# Shaping a minibinder against a DUF5655 domain-containing protein

The target was a bacterial DUF5655 domain-containing protein: MLRDRPPAVIEVYRAIESFINNLGKVETVARDRYVLFRSRRIFVDLSIMQDAVRLVIHLGRRVDNPAFIKIVADSKQVSHVVKITSLAEVKQFEPLLTEAYTFSLG

The starting minibinder was: GEFDSDFNAKVEYDKDKKTLTVIADVNGKTKTIVLENKDIKDTTVELADGNEIEVVFDKDIGGDTYLIQVIIRVFIKNSDEILFRSITLEVKN

A model of the two together, with the target as the first chain:
């Protein structure tokens, strides 16, 4: 999955993975094209692209942020899509990753 | 867009058969995908245009009512573009 990816994208992925796994008991489900982070439910998924980590954050509410390229809602959850290219952006989204984890436990 | 879905999809869960049926309409092409609900399940199916649909579903632990998460991605041939739809079902035991 991470083989043949630029080091900068791998670094971003590793920072996200490390932060999420420190939130609590989290299962990492890795497949060929994506990774899912699961507690009681899936709360984050990501795809490692050539120049970015494409992150999907599942929350119980809609969050307005111009960085989101896509927001998809249903009656129970709102999925927010963002492409992350730097460690600074990872830090920026850490509060929402925490909220997604908490949401997934209820 | 604010509540922007890349494509239309419908999901149906048969709790007696423990099967999830996903009906996706991508670029005017309809594809039906059936998965068994045991744990996290996924499948990838090729469309006629060379794009691929991947369906992942997961069931939480519930009492009388529980959630099934369905995540549907379409991988675009010769592109990094990924189309996305997420649908959550509430199921009553």
């Amino acid at each position: 999955m991470l083989r043949d990816r630029p080091p900068a994208v791998i670094e971003v992925y590793r920072a996200i993975e490390s932060f999420i796994n420190n939130l609590g008991k989290v299962e990492t489900v890795a497949r060929d094209r994506y990774v899912l982070f699961r507690s009681r439910r899936i709360f984050v998924d990501l795809s490692i692209m050539q120049d970015a980590v494409r992150l999907v954050i599942h929350l119980g509410r809609r969050v307005d942020n111009p960085a989101f390229i896509k927001i998809v809602a249903d009656s129970k959850q709102v999925s927010h899509v963002v492409k992350i290219t730097s460690l600074a952006e990872v830090k920026q989204f850490e509060p929402l990753l925490t909220e997604a984890y908490t949401f997934s436990l209820g | 867009g604010e509540f922007d879905s890349d494509f239309n999809a419908k999901v149906e869960y048969d709790k007696d058969k423990k099967t999830l049926t996903v009906i996706a309409d991508v670029n005017g092409k309809t594809k039906t995908i059936v998965l068994e609900n045991k744990d996290i399940k996924d499948t990838t199916v090729e469309l006629a245009d060379g794009n691929e649909i991947e369906v992942v579903f997961d069931k939480d632990i519930g009492g009388d009512t529980y959630l099934i998460q369905v995540i549907i991605r379409v991988f675009i041939k010769n592109s990094d573009e990924i189309l996305f739809r997420s649908i959550t079902l509430e199921v009553k035991n």

All structures and outcomes here were computed rather than measured, with each replacement judged from its predicted interface.

## The binder's sheet and N-terminal loop

When the first trial put alanine in place of the binder's Ser5, proline in place of Gln69, isoleucine in place of Phe75 and serine in place of Glu90, predicted binding weakened sharply. No reliable binding pose emerged. Gln69 had hydrogen-bonded to the target's Gln77 and Ile42 backbone, and Glu90 had formed a salt bridge with target Lys76. Proline, which disrupts a strand's backbone hydrogen bonding, was a plausible but unproven culprit.

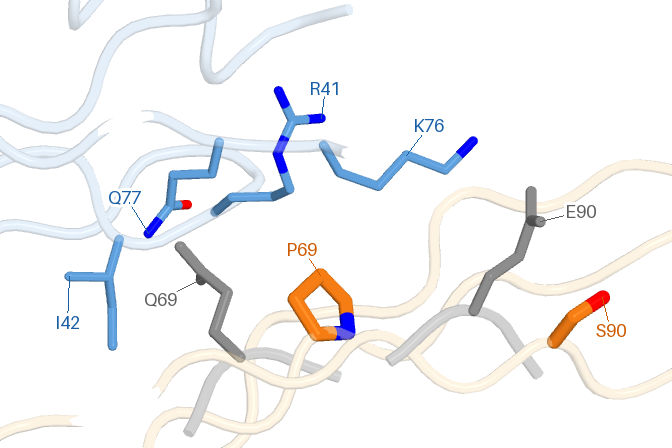
Proline in place of Gln69 and serine in place of Glu90 (old side chains gray, new orange), with target Arg41, Ile42, Lys76 and Gln77 in blue. The close-ups each come from a single predicted structure, whose polar contacts are dashed; only those that persist from model to model count as bonds in the text.

The next trial evaluated methionine in place of Glu2, leucine in place of Phe75, valine in place of Ile82 and glutamine in place of Ser86. This binder was predicted to bind far more weakly than the working design, still the starting sequence, and could not be placed with confidence. Methionine could not keep Glu2's salt bridge to target Arg62, and glutamine may have been too long where Ser86 had hydrogen-bonded to target Gln77.

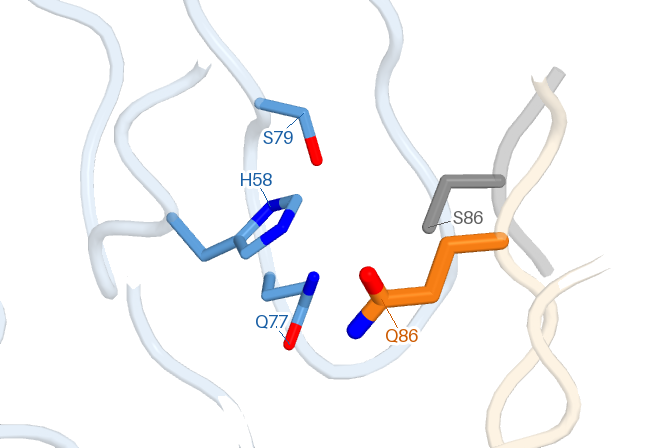
Glutamine in place of Ser86, with target His58, Gln77 and Ser79.

It was asparagine in place of the binder's Asp4 and arginine in place of Val56 that came next: modelled binding worsened. The valine had rested against target Tyr34. Arginine reached target Leu36 but brought its positive charge close to target Arg31, suggesting repulsion, and binder Ile40 came away from target Val29 and Arg38.

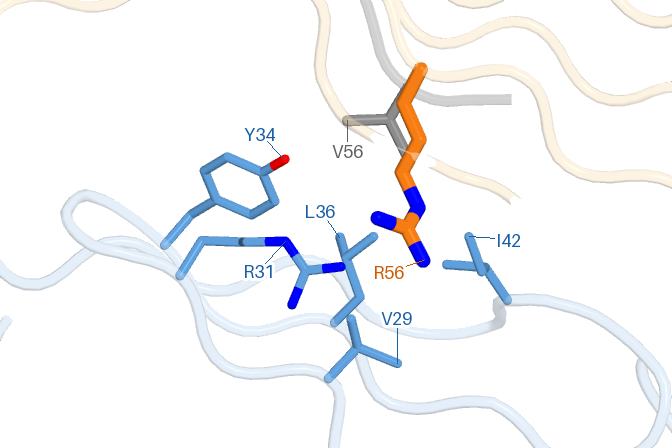
Arginine in place of Val56, with target Arg31, Tyr34 and Leu36.

When the binder received tyrosine in place of Glu54, phenylalanine in place of both Gln69 and Leu83, and valine in place of Thr88, predicted binding fell steeply. No dependable pose remained to inspect. Phenylalanine could not reproduce Gln69's side-chain hydrogen bonds, and valine lacked the hydroxyl through which Thr88 had bonded to target Asp74, so lost polar contacts may have contributed.

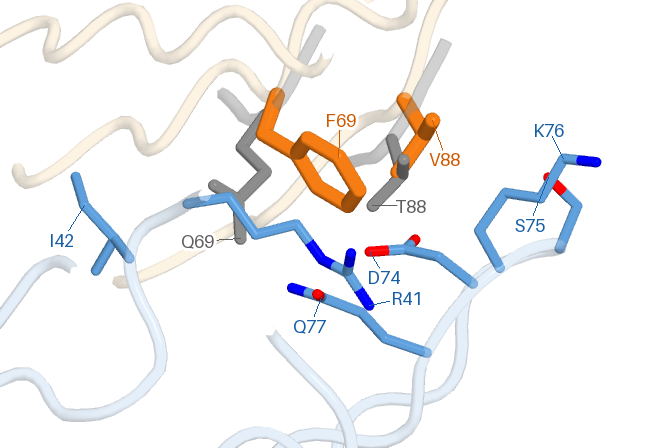
Valine in place of Thr88 and phenylalanine in place of Gln69, with target Ile42, Asp74 and Gln77.

Aspartate in place of Glu2 was evaluated alone. This binder was expected to bind about as strongly as the working design, which stayed unchanged. The shorter acid kept both the packing and the salt bridge with target Arg62, so side-chain length seemed to matter little here.

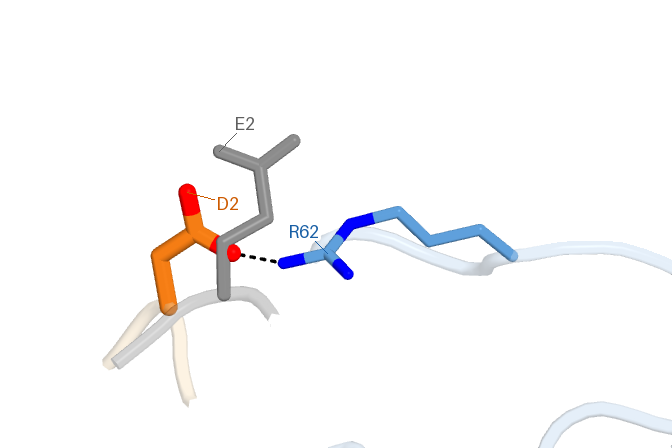
Aspartate in place of Glu2, with target Arg62.

Next came aspartate in place of the binder's Glu2, tyrosine in place of Phe3, threonine in place of Ile71 and isoleucine in place of Leu89: computed binding worsened greatly, leaving no trustworthy pose. Binder Ile71 had packed against target Ile42, a hydrophobic partner that a smaller, polar threonine might suit poorly, though the trial did not isolate that change.

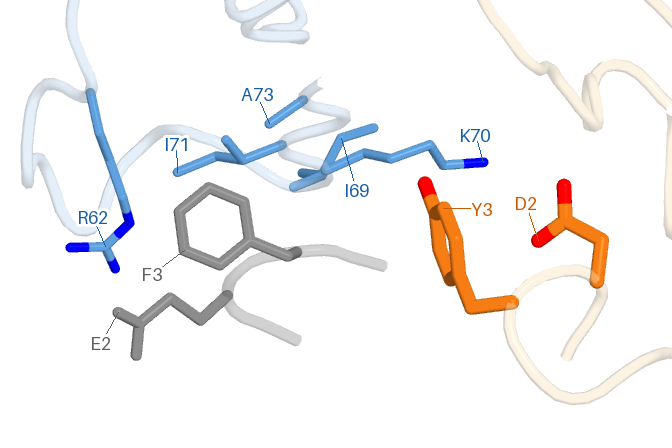
Tyrosine in place of Phe3 and aspartate in place of Glu2, overlaid on the earlier design's pose, with target Arg62, Ile71 and Ala73.

With tyrosine in place of the binder's Phe3 and aspartate in place of Asn37, predicted binding improved, and both replacements entered the working design. Phenylalanine had touched target Ala73; tyrosine also reached target Arg62 and Ile71. Neighboring binder Asp4 gained packing on target Lys70 and a hydrogen bond to the target's Ile71 backbone. A better-seated loop was one possible explanation, although binder Asp37, despite making no lasting contact, might have helped by adding negative charge against a basic target surface.

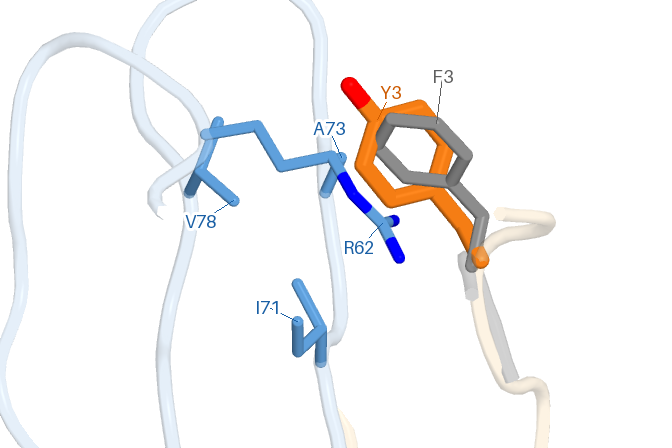
Tyrosine in place of Phe3, with target Arg62, Ile71 and Ala73.

## The target's basic residues and their hydrophobic neighbors

The following trial evaluated phenylalanine in place of Tyr3, glutamate in place of Asp58, asparagine in place of Gln69 and tyrosine in place of Phe84. This binder was predicted to bind much more weakly. Its Phe3 and Glu58 kept their predecessors' contacts, but Asn69, apparently too short, lost the hydrogen bonds to target Ile42 and Gln77. Binder Tyr84 stayed on target Val56 while trading target Val72 and Ser79 for His58.

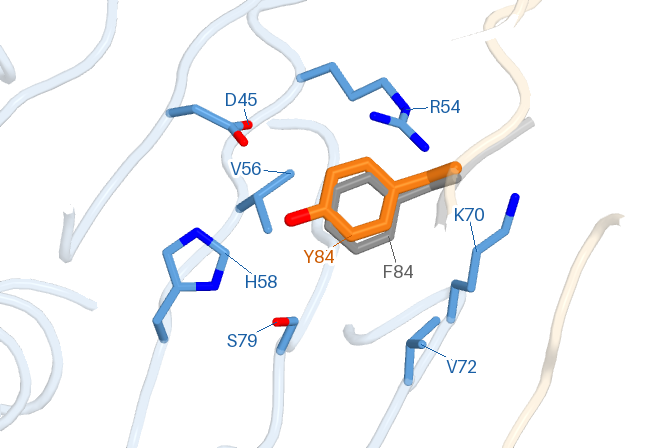
Tyrosine in place of Phe84, with target Val56, His58, Val72 and Ser79.

It was alanine in place of the binder's Asp58 that was tried next: modelled binding worsened. Alanine still touched target Ile42 but gave up the salt bridge and packing with target Arg38. New hydrophobic contacts nearby did not compensate, suggesting that this arginine was better served by a polar partner.

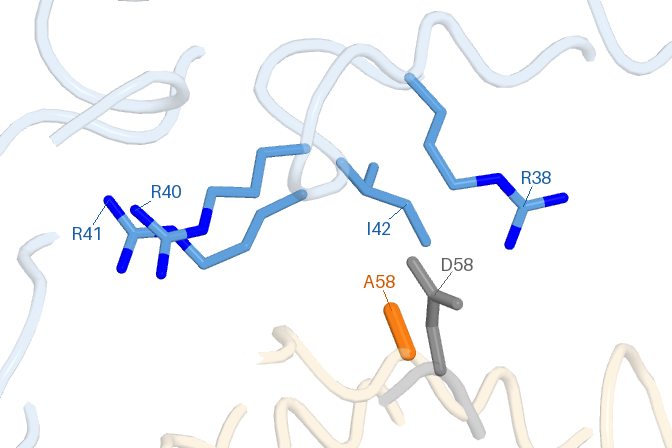
Alanine in place of Asp58, with target Arg38 and Ile42.

When methionine was introduced in place of the binder's Ile82, predicted binding dropped sharply. Isoleucine had lain against target Met49 and Arg54, with its backbone hydrogen-bonded to target Arg54 and Lys70. Methionine retained only the backbone bond to Arg54. A branched, strand-favoring side chain may have held this part of the sheet more firmly than a flexible one.

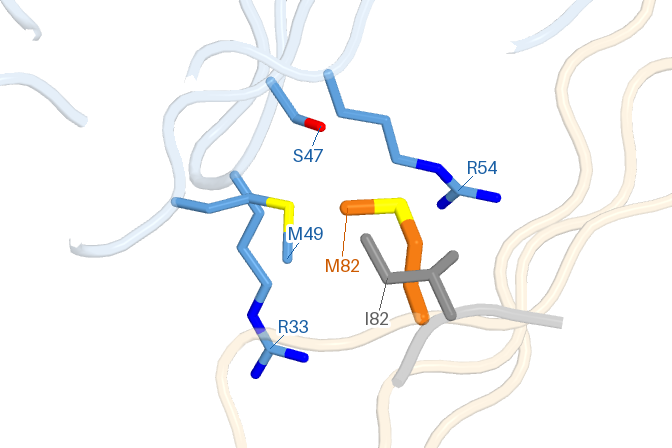
Methionine in place of Ile82, with target Met49 and Arg54.

Glutamate in place of Asp6 was evaluated on its own, and this binder was expected to bind more weakly than the working design. The salt bridge to target Lys70 survived, but binder Tyr3 left target Ala73 and binder Asp4 stopped packing on that lysine. The extra length may have preserved the charge pair at the cost of nudging the loop.

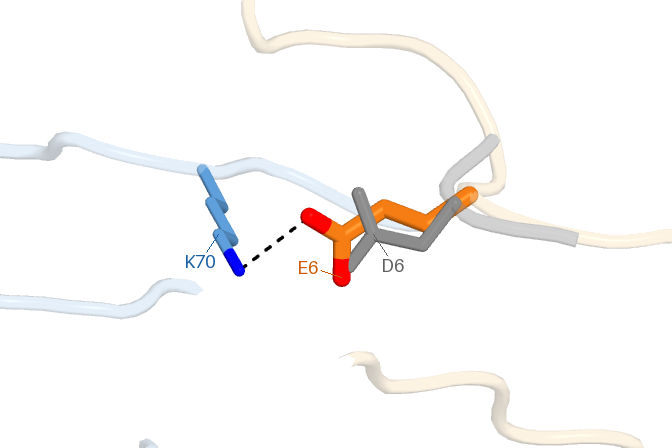
Glutamate in place of Asp6, with target Lys70.

## Around the target's Tyr34

Then came aspartate in place of the binder's Glu2 and isoleucine in place of Asp42: computed binding worsened. Binder position 2 lost its backbone hydrogen bond to target Arg62. The isoleucine packed against target Arg31, whose salt bridge passed from binder Asp42 to Glu54, while binder Val56 slipped off target Tyr34. These mixed changes did not reveal which replacement was responsible.

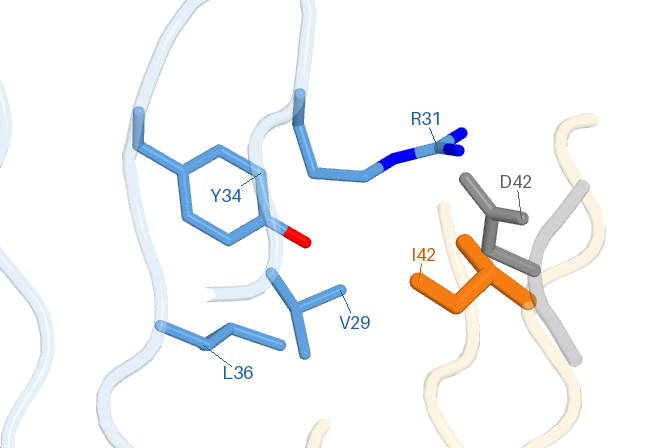
Isoleucine in place of Asp42, with target Arg31, Tyr34 and Leu36.

With isoleucine in place of the binder's Arg73 and alanine in place of Ile87, predicted binding weakened. Arginine had formed a salt bridge with target Asp45 while sitting near the like-charged target Arg54; isoleucine kept only its packing against target Tyr34. Binder position 87 merely grazed the target before and after. The whole pose shifted, making the cause hard to assign.

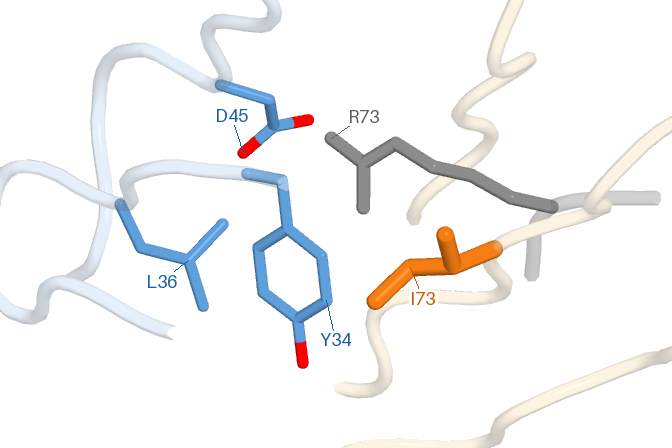
Isoleucine in place of Arg73, with target Tyr34, Leu36 and Asp45.

## The binder's C-terminal strand

Another trial evaluated arginine in place of Thr88. This binder was predicted to bind far more weakly. Threonine had hydrogen-bonded to target Asp74 through both backbone and side chain. Arginine lost those bonds and, despite reaching target Gln77 and Phe103, placed its charge beside target Arg41. Lost anchoring and repulsion probably both played a part.

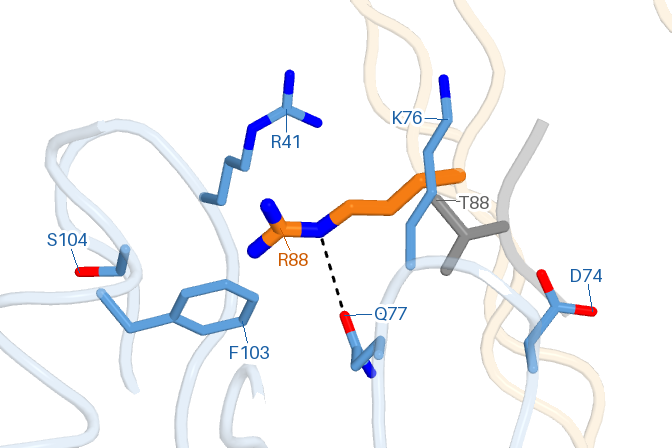
Arginine in place of Thr88, with target Arg41, Asp74, Gln77 and Phe103.

It was asparagine in place of the binder's Arg85 that followed: modelled binding improved, and the replacement joined the working design. Neither side chain did more than brush the target around its Val72, so direct contacts did not explain the gain. Elsewhere, binder Ile71 reached target His58 and binder Phe84 reached target Val81, while binder Tyr3 lost some packing. Removing a positive charge may have eased the approach to this basic surface.

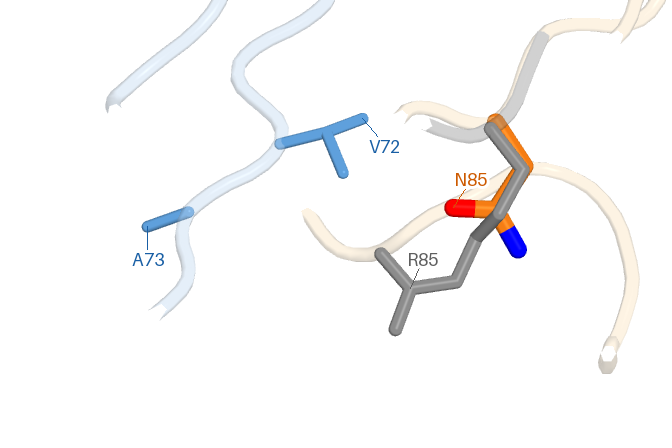
Asparagine in place of Arg85, with target Val72 and Ala73.

## Across the sheet and its rim

When the binder took aspartate in place of each of Glu2, Asn8 and Asn85, plus histidine in place of Arg73, predicted binding weakened. Histidine packed against target Tyr34 and exchanged the salt bridge with target Asp45 for a hydrogen bond, while binder Asp42 lost its hold on that tyrosine. None of the new aspartates found a firm partner, suggesting that extra negative charge was not enough in itself.

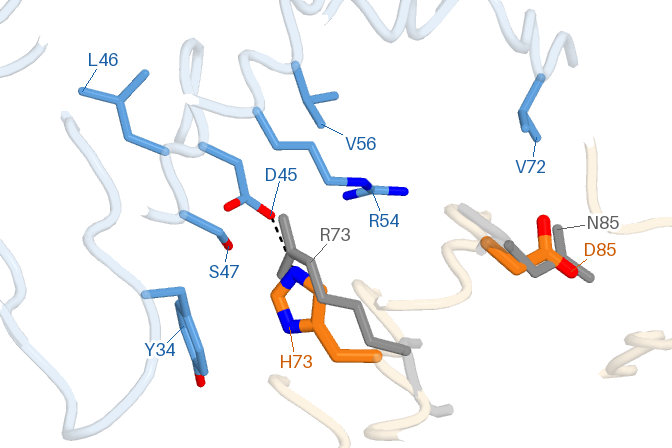
Histidine in place of Arg73 and aspartate in place of Asn85, with target Tyr34, Asp45 and Val72.

The next trial evaluated glutamate in place of Lys29, isoleucine in place of Asp42, asparagine in place of Asp58 and methionine in place of Arg73. This binder was predicted to bind more strongly and became the working design. Its Met73 lay against target Tyr34, giving up the salt bridge to target Asp45 but also removing a positive charge near target Arg54. Binder Asn58 hydrogen-bonded to the target's Arg38 and Arg40 backbone, remaining the polar partner that alanine could not be.

Binder Ile42 again packed against target Arg31 as binder Glu54 took over the salt bridge, and binder Glu29 made no persistent contact. No single replacement could claim the gain, particularly as the same isoleucine had appeared in an earlier setback.

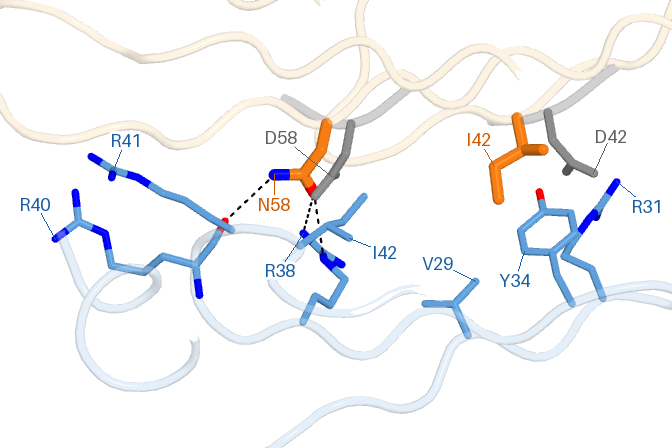
Asparagine in place of Asp58 and isoleucine in place of Asp42, with target Arg31, Arg38 and Arg40.

It was aspartate in place of the binder's Glu2 that then returned alone: computed binding held, and the replacement was not kept. Glutamate had by now no stable target contact, whereas aspartate touched target Val72 and Ala73. That packing at the tip of the chain seemed to count for little.

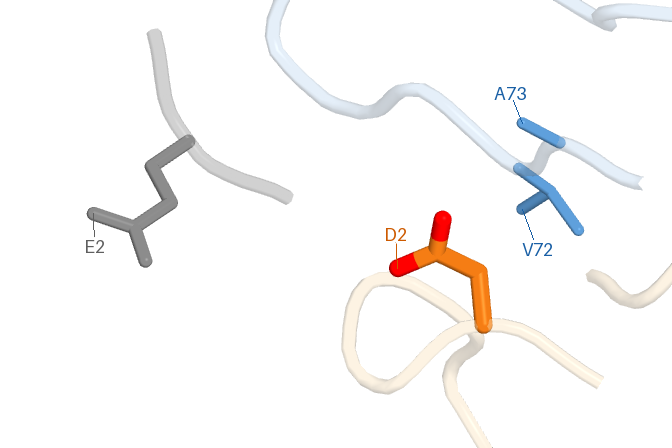
Aspartate in place of Glu2, with the old binder overlaid on the new pose beside target Val72 and Ala73.

With glutamate in place of the binder's Gln69 and phenylalanine in place of Glu90, predicted binding weakened. Glu69 kept a modelled hydrogen bond to the target's Ile42 backbone but lost the packing on that residue and the bond to target Gln77. Phe90 still leaned on target Lys76 but could form no salt bridge. Either loss could have accounted for the decline.

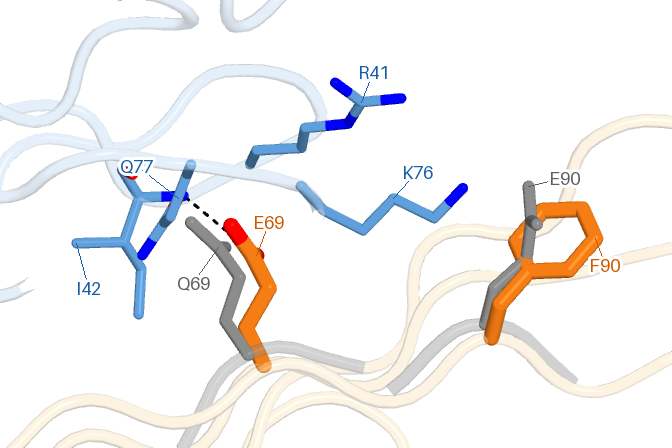
Glutamate in place of Gln69 and phenylalanine in place of Glu90, with target Arg41, Ile42, Lys76 and Gln77.

## The interface as a whole

The best design carried Tyr3, Glu29, Asp37, Ile42, Asn58, Met73 and Asn85. Its interface was confidently modelled, and it was predicted to bind far better than the starting minibinder.

Its sequence was: GEYDSDFNAKVEYDKDKKTLTVIADVNGETKTIVLEDKDIKITTVELADGNEIEVVFNKDIGGDTYLIQVIIMVFIKNSDEILFNSITLEVKN

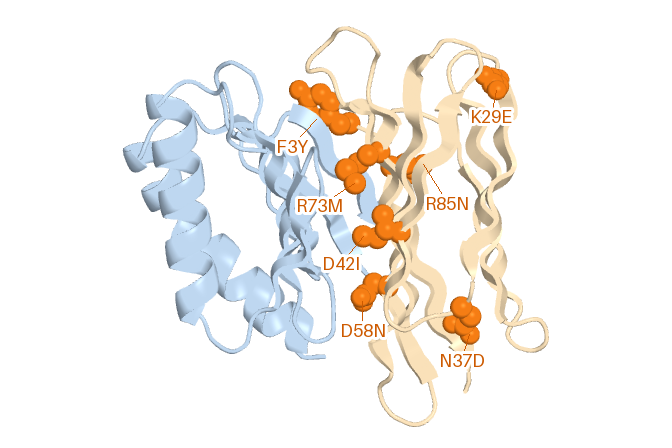
The final complex, with the target pale blue, the binder pale orange and side chains that differ from the start as orange spheres.

The predictions favored a binder that met this target's basic residues with well-placed acids: Asp6 at target Lys70, Asp39 at Arg38, Glu52 at Arg33, Glu54 at Arg31, Asp60 at Arg40 and Arg41, and Glu90 at Lys76. Between them, the binder's Val56, Ile71, Met73, Phe75, Ile82 and Phe84 supplied hydrophobic packing, although most of these positions were never tested alone.

Single replacements gave the clearest preferences in the binder: branched isoleucine over methionine at 82, hydrogen-bonding threonine over arginine at 88, the shorter acid at 6, asparagine over arginine at 85, and a polar side chain over alanine at 58. Gln69 also looked worth keeping, since every variant without it fared worse, though always alongside other changes. The predictions argued against adding arginine beside the target's own, stripping out the sheet's hydrogen-bonding side chains, or assuming that a chemically similar residue would fit equally well.